# Shaping a minibinder against NusG

A phenylalanine on a loop, in the company of several other hydrophobic side chains, marks this site on the transcription termination/antitermination protein NusG from Eubacteriales. Facing it is a 63-residue minibinder. All structures and outcomes here are computed estimates that still need testing by experiment.

Target sequence: MNWYAIFVETGFEDEVCLFINKRKIQIYNNIEYNLLVPKRRIYERKQGVRREVTKIMFPGYVLLETNNINEFYSRTRGGPHIIKFLKNNYNFLEVGVDEIKQILHMVDQEGFINISQALIMNDRIKIMEGPLLGQEGIIKKIDKRKGRAKVQFTINYNTLLIDLGIDIIQKIEASS

Starting binder: MENFTEEEKKIVKQAQKLKKQGFSEAQIVLKLEEINPEFFQKQPPLYIIFLFPRIFQYLDENS

Predicted starting complex, target first:
């Protein structure tokens, strides 16, 4: 099973997944596949009110895990809103194992990176629950007012900062 | 453009011209890959899928 990426019309990521799943292609030649559209649950401020919203992590893209990319492509190409599969020359491009693991470690079974619950202890953040649990080292900046953390992802020797949601539920100062 | 490399800035300028011509985001992606085949053919998939949303957000904010 390897991971690939499908370029789709922006805004139709979930619709493409529904189309592919309705085709029941898994009954052909022992094709196994999983589709993933990673989404972030984050806070947004609107007129001074903080609200939870969901944003697609990679607009225009569906991540695909399959044991048979050639047969999967053959049976899904030309579907509505599917533009192309990412490939070079004649080879479909595999998503790097270490890169996809960063995403998979954080998503739930439905593909959401949920808001993490955090405490502040002696001016340090401690994640108590959620996708950032045990991952404090990749948290590069905290915006307490907005309820957002800038989290480091490493892709092709580059680091990218992506906003993920945090909820700071308590501030604790140690007494001596 | 401060958040783009020099190679990426060239692509952003091309994307801006294509947007002014009325092409859709999907058409712009395909045309940029045609114009810059050596740049894109060596990129890992996650780099590509992070790059294009950053370009289009920039164009929307600076149109």
């Amino acid at each position: 099973m390897n991971w690939y990426a499908i370029f789709v019309e922006t805004g139709f990521e979930d619709e493409v997944c529904l189309f592919i799943n309705k085709r029941k292609i898994q009954i052909y030649n022992n094709i196994e596949y999983n589709l993933l559209v990673p989404k972030r649950r984050i806070y947004e401020r609107k007129q001074g009110v903080r609200r939870e919203v969901t944003k697609i992590m990679f607009p225009g893209y569906v991540l695909l895990e399959t044991n048979n990319i050639n047969e999967f492509y053959s049976r899904t190409r030309g579907g509505p809103h599917i533009i192309k599969f990412l490939k070079n020359n004649y080879n479909f491009l595999e998503v790097g194992v270490d890169e996809i693991k960063q995403i998979l470690h954080m998503v739930d079974q439905e593909g959401f990176i949920n808001i993490s619950q955090a405490l502040i202890m002696n001016d340090r953040i401690k994640i108590m629950e959620g996708p950032l649990l045990g991952q404090e080292g990749i948290i590069k900046k905290i915006d307490k007012r907005k309820g957002r953390a800038k989290v480091q992802f490493t892709i092709n020797y580059n680091t990218l900062l992506i906003d993920l949601g945090i909820d700071i539920i308590q501030k604790i100062e140690a007494s001596s | 453009m401060e958040n783009f490399t020099e190679e990426e800035k060239k692509i952003v300028k091309q994307a801006q011209k294509l947007k002014k011509q009325g092409f859709s985001e999907a058409q712009i992606v395909l045309k940029l890959e045609e114009i810059n085949p050596e740049f894109f053919q060596k990129q890992p998939p996650l780099y590509i899928i992070f790059l294009f949303p950053r370009i289009f957000q920039y164009l929307d904010e600076n149109s």

Each design applies its swaps to the baseline, the best binder so far.

## The approach to helix 4

What happens with Q41N/Y47P, given that binder Q41 has no lasting target contact and Y47 only grazes target I155 and N158? The design ranks far lower, and no reliable model of the complex emerges. Proline lacks a backbone amide hydrogen, so it may disrupt binder helix 4.

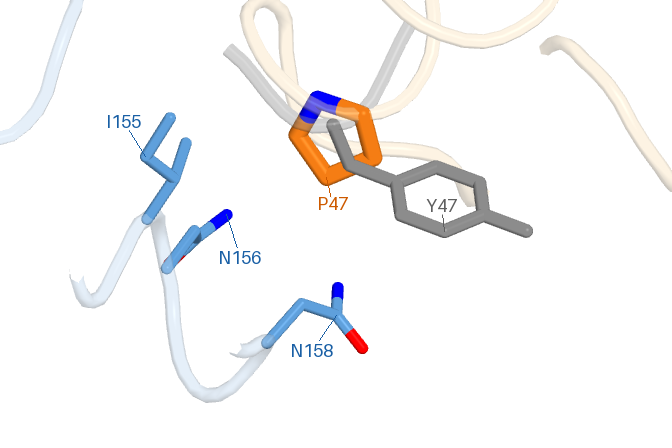
Y47P near target I155, N156 and N158, with the old side chain gray, the new one orange and target residues blue. The close-ups each come from a single predicted structure, whose polar contacts are dashed; the description keeps to bonds found in a majority of the models.

How does P45K/L46V fare, when binder P45 rests on target L93 and V95, and binder L46 on target F58, V95, E99, I103 and I155? It is far inferior by the score. The binder's placement becomes uncertain, perhaps because a charge and a shortened side chain suit this mostly nonpolar patch poorly.

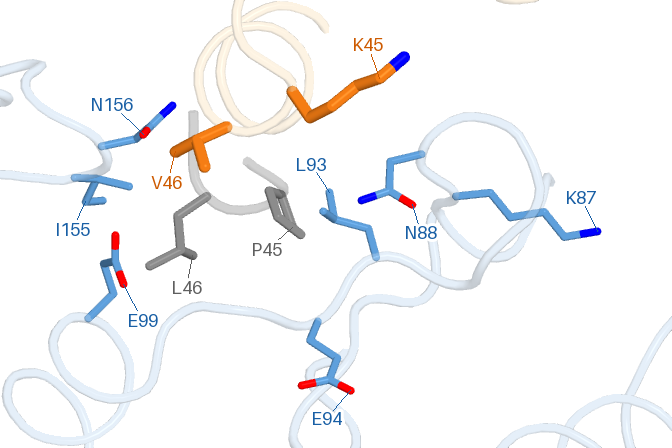
P45K/L46V with target L93, E94, E99 and I155.

What about P44I/P45R, which replaces the loop proline touching target N156 and the proline against target L93 and V95? This pair is computed to be unfavorable. With no dependable docked structure, the reason is a guess: removing both prolines may loosen the entry to helix 4.

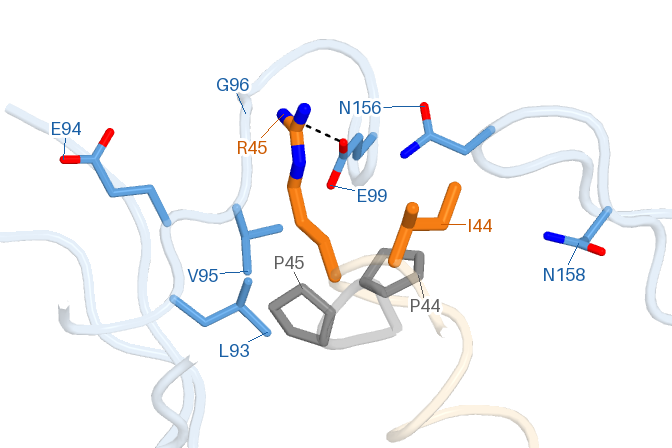
P44I/P45R with target L93, V95, E99 and N156.

## Across the target's strands

Binder L30, in helix 2, meets target I83 and K84, while binder F50, in helix 4, meets target M57, F58, I155, L160 and I162. What does L30E/F50M do? It ranks lower. E30 finds no steady partner, M50 keeps only target F58 and L160, and binder L46 leaves target I103. Lost hydrophobic packing probably outweighs new contacts from binder Q41 and I49 to target N89 and L86.

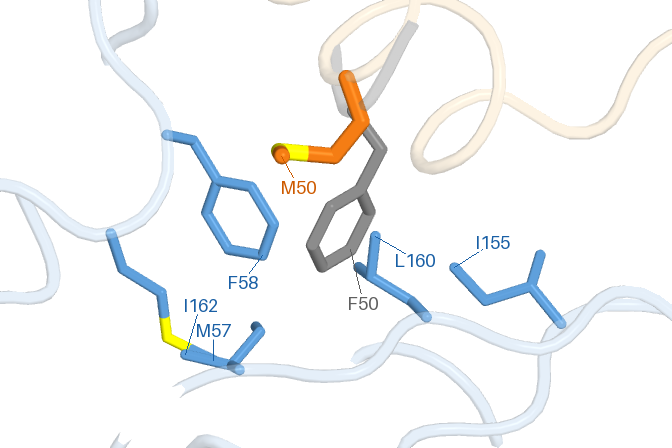
F50M with target M57, F58, I155, L160 and I162.

What follows from V29T/F52I, where V29 lies against target F7 and F52 just brushes target Y61? The design ranks far higher and becomes the baseline. T29 keeps its contact, while I52 settles against target Y61. The smaller, branched isoleucine may fit that ring better, though either swap could contribute.

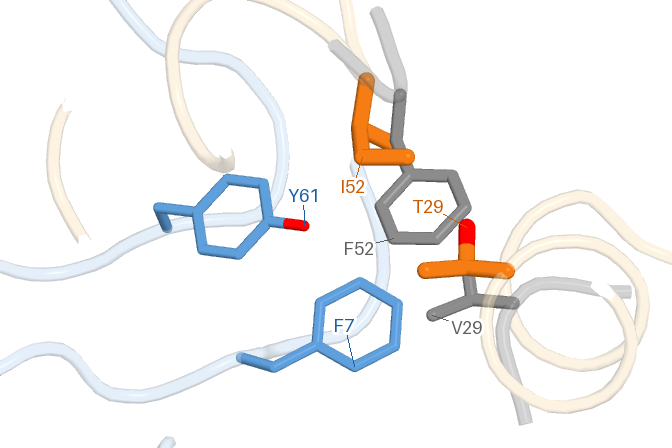
V29T/F52I with target F7 and Y61.

Binder E33 forms a salt bridge with target K84, and binder Y47 now leans on target N158. How does E33Q/Y47F compare? It is predicted to destabilize the complex greatly. Q33 trades the salt bridge for contact with target F7, while F47 stays on target N158. Losing the charge pair is a plausible cause, although the missing tyrosine hydroxyl may also matter.

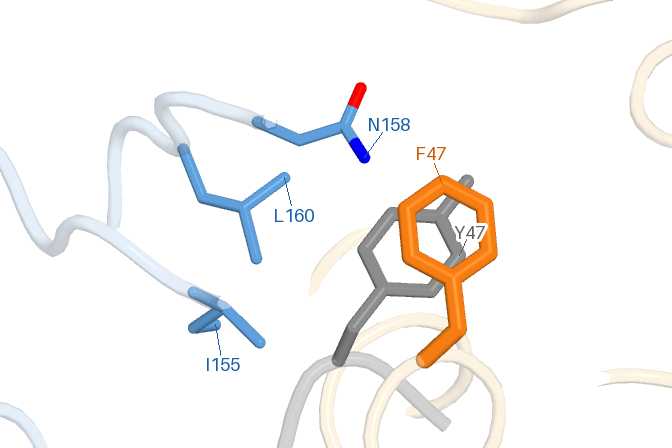
Y47F with target I155, N158 and L160.

## Helix 4 and the hydrophobic patch

Where does L46V/I48F land, with L46 touching target V95, E99, I103 and I155, and I48 skimming target Y61? It ranks far below the baseline. V46 loses target I103, and F48 still hardly reaches target Y61. Elsewhere the binder gains target A5 and L160 contacts, but P45 leaves target V95 and F50 leaves target F153. Valine may be too short to fill its pocket.

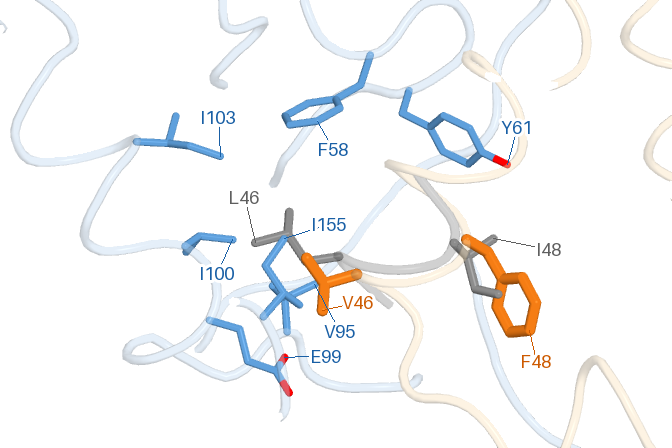
L46V/I48F with target Y61, V95, E99, I103 and I155.

And Q43K/L46P, which changes that same leucine and a loop glutamine with no regular partner? The result is computed to be strongly unfavorable. K43 remains unengaged, P46 misses target I103, and binder P45 slips off target V95. Proline probably underfills the pocket and may reshape the helix's first turn.

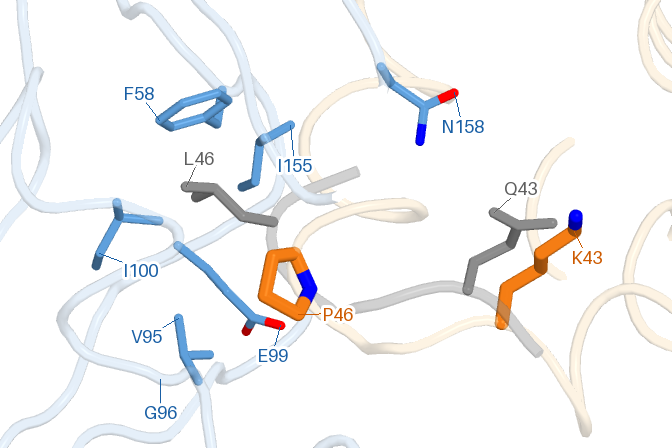
Q43K/L46P with target F58, V95, E99 and I155.

Binder P44 now touches target I155 and N156. What if it changes along with the pocket leucine, in P44S/L46M? This design is superior by the score and is carried forward. S44 hydrogen-bonds to target E99, and M46 lies against target F58, V95, E99 and I155. The new bond or methionine's flexible reach could explain the gain. M46 also misses target I103, so that contact alone does not decide the ranking.

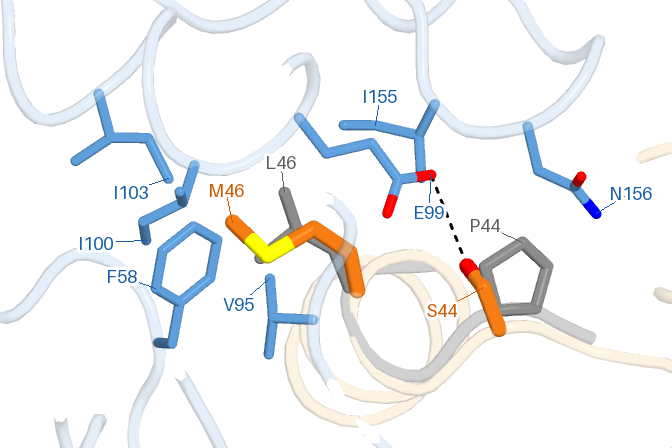
P44S/L46M with target F58, V95, E99, I155 and N156.

What comes of F50N/R54I, when F50 nestles among target F58, F153, I155, L160 and I162, and R54 grazes target L160? The design ranks far lower. N50 loses target F153 and I162, I54 remains marginal, and binder E25 drops its hydrogen bond to target T10. A small polar amide is probably a poor substitute for a ring in such oily surroundings.

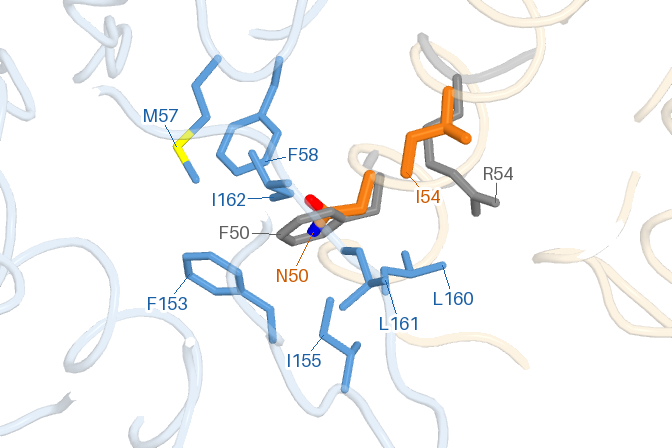
F50N/R54I with target F58, F153, I155, L160 and I162.

How does P45Y/Y47T do, replacing the proline on target L93 and V95 and the tyrosine on target N158? By the score it is far inferior. Y45 adds target A5, L86 and E94, but T47 makes only glancing contact. The bond from binder S44 to target E99 disappears, as do the contacts of L30 with target K84 and F50 with target I162. A bulky ring at 45 may gain local contact by displacing the rest of the binder.

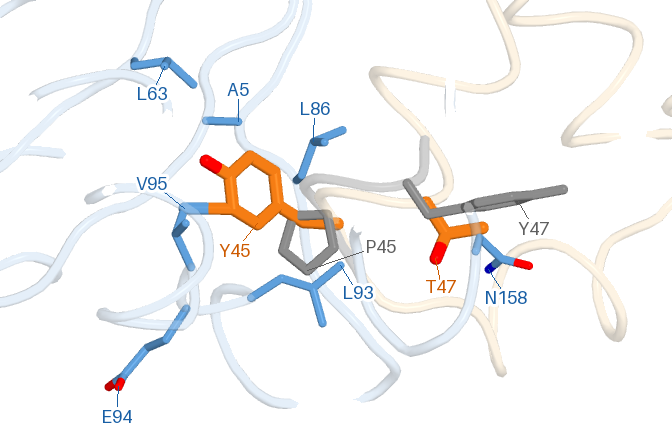
P45Y/Y47T with target A5, L86, L93, E94, V95 and N158.

What of P45A/M46F, which alters the same proline and the methionine on target F58, V95, E99 and I155? It is predicted to stabilize the complex and becomes the baseline. A45 touches only target L93, F46 meets target V95, E99, I103 and I155, and binder Q41 gains contact with target N88 and a hydrogen bond to the target N89 backbone. A small residue beside a large ring may let the helix seat better.

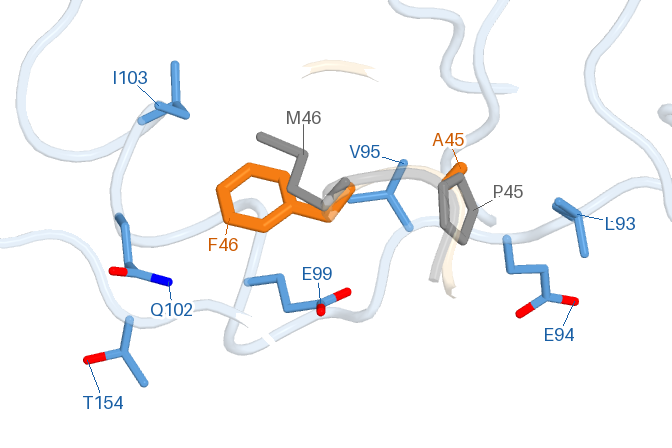
P45A/M46F with target L93, V95, E99 and I103.

## The polar rim and the pocket beside it

Binder E25 hydrogen-bonds to target T10, and binder T29 rests on target F7. What does E25D/T29V change? The ranking is about level, so the baseline stays. The shorter D25 loses the bond, V29 keeps target F7, and binder L30 loses it. The bond looks dispensable, and the return to valine hints, without proof, that F52I drove the earlier gain.

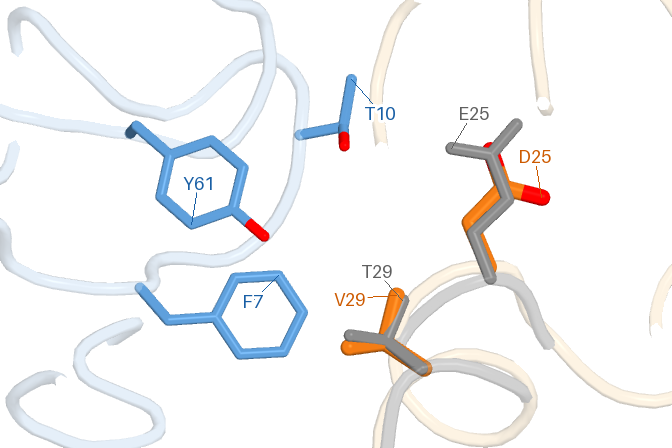
E25D/T29V with target F7, T10 and Y61.

How does Q43K/F46L rank, now that Q43 hydrogen-bonds to target N156 and F46 occupies the pocket of target V95, E99, I103 and I155? It ranks lower. K43 merely brushes target L93, while L46 keeps the pocket contacts and adds target F58. Despite new binder contacts with target V95 and L63, Q41 loses its hold on target N88 and the N89 backbone, and R54 leaves target L160. Lost hydrogen bonds or the lost ring could be responsible.

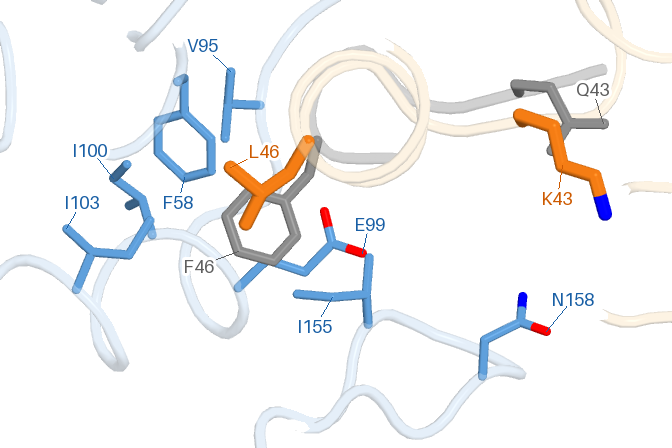
Q43K/F46L with target F58, V95, E99, I103 and I155.

What happens when E33D/F46Y modifies both the salt bridge to target K84 and that pocket ring? The design scores about the same and is not carried forward. D33 preserves the bridge, and Y46 keeps the ring's contacts while hydrogen-bonding to the backbone of target E99. Retaining the charge and the aromatic ring seems sufficient.

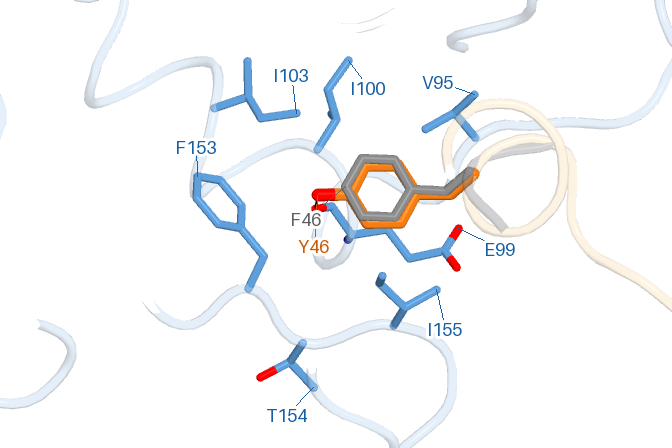
F46Y with target V95, E99, I103 and I155.

And F46R/I49V, which replaces the pocket ring and the isoleucine against target F58 and Y61? A large destabilization is predicted. R46 retains only target E99 and I155, with no salt bridge to the glutamate. V49 keeps its partners, but binder F50 loses target M57. The pocket likely favors nonpolar bulk over charge, although trimming I49 may also cost something.

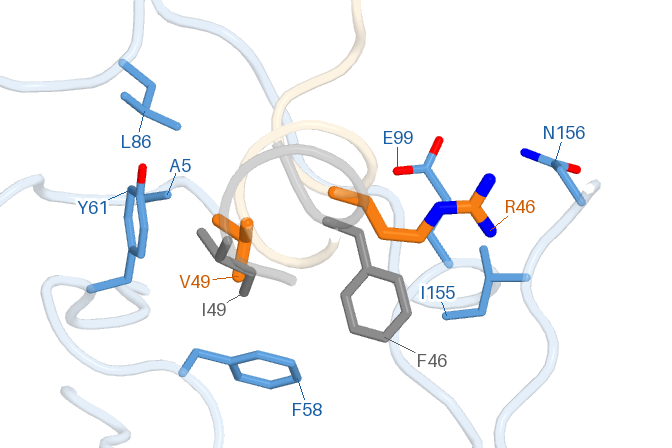
F46R/I49V with target F58, Y61, E99 and I155.

What does A45P/R54L bring, with A45 on target L93 and R54 on target L160? It is inferior by the score. P45 adds target L86, E94 and V95, and L54 keeps its contact, but binder Q41 loses its bond to the target N89 backbone. Proline may nudge the binder out of position, though the contacts do not settle the cause.

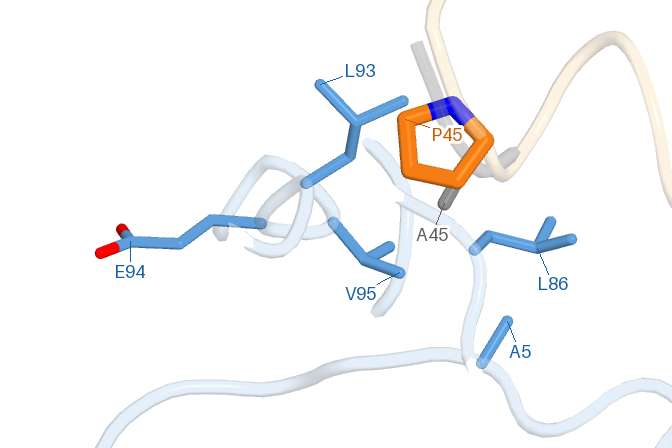
A45P with target A5, L86, L93, E94 and V95.

## The whole interface

The best design carries V29T/P44S/P45A/L46F/F52I, ranks far higher than the start and has a confidently predicted interface.

Its sequence: MENFTEEEKKIVKQAQKLKKQGFSEAQITLKLEEINPEFFQKQSAFYIIFLIPRIFQYLDENS

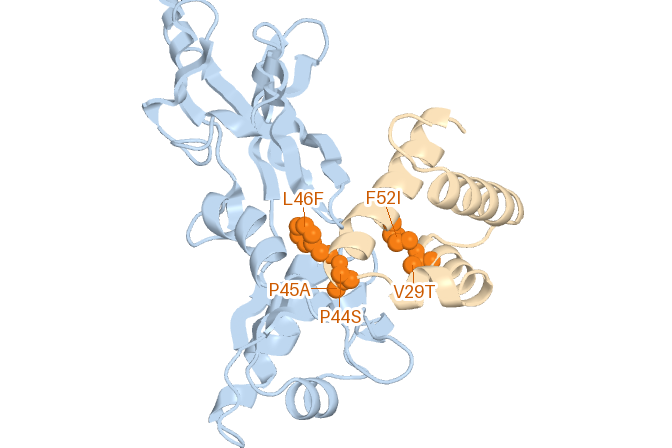
The final complex, with the target pale blue, the binder pale orange and side chains that differ from the start as orange spheres.

Because the swaps come in pairs, preferences at single positions are inferences. The predictions favor a hydrophobic face on binder helix 4: phenylalanine or tyrosine at 46 against target V95, I103 and I155, phenylalanine at 50 among target F58, F153, L160 and I162, and isoleucines at 49 and 52 against target Y61.

Around that core they favor alanine at 45, serine at 44 bonding to target E99, leucine at 30 on target I83, an acid at 33 facing target K84, and keeping binder Q41, Q43 and Y47. They disfavor charged or bulky residues at 45, short or charged ones at 46, proline at 46 or 47, and giving up the ring at 50.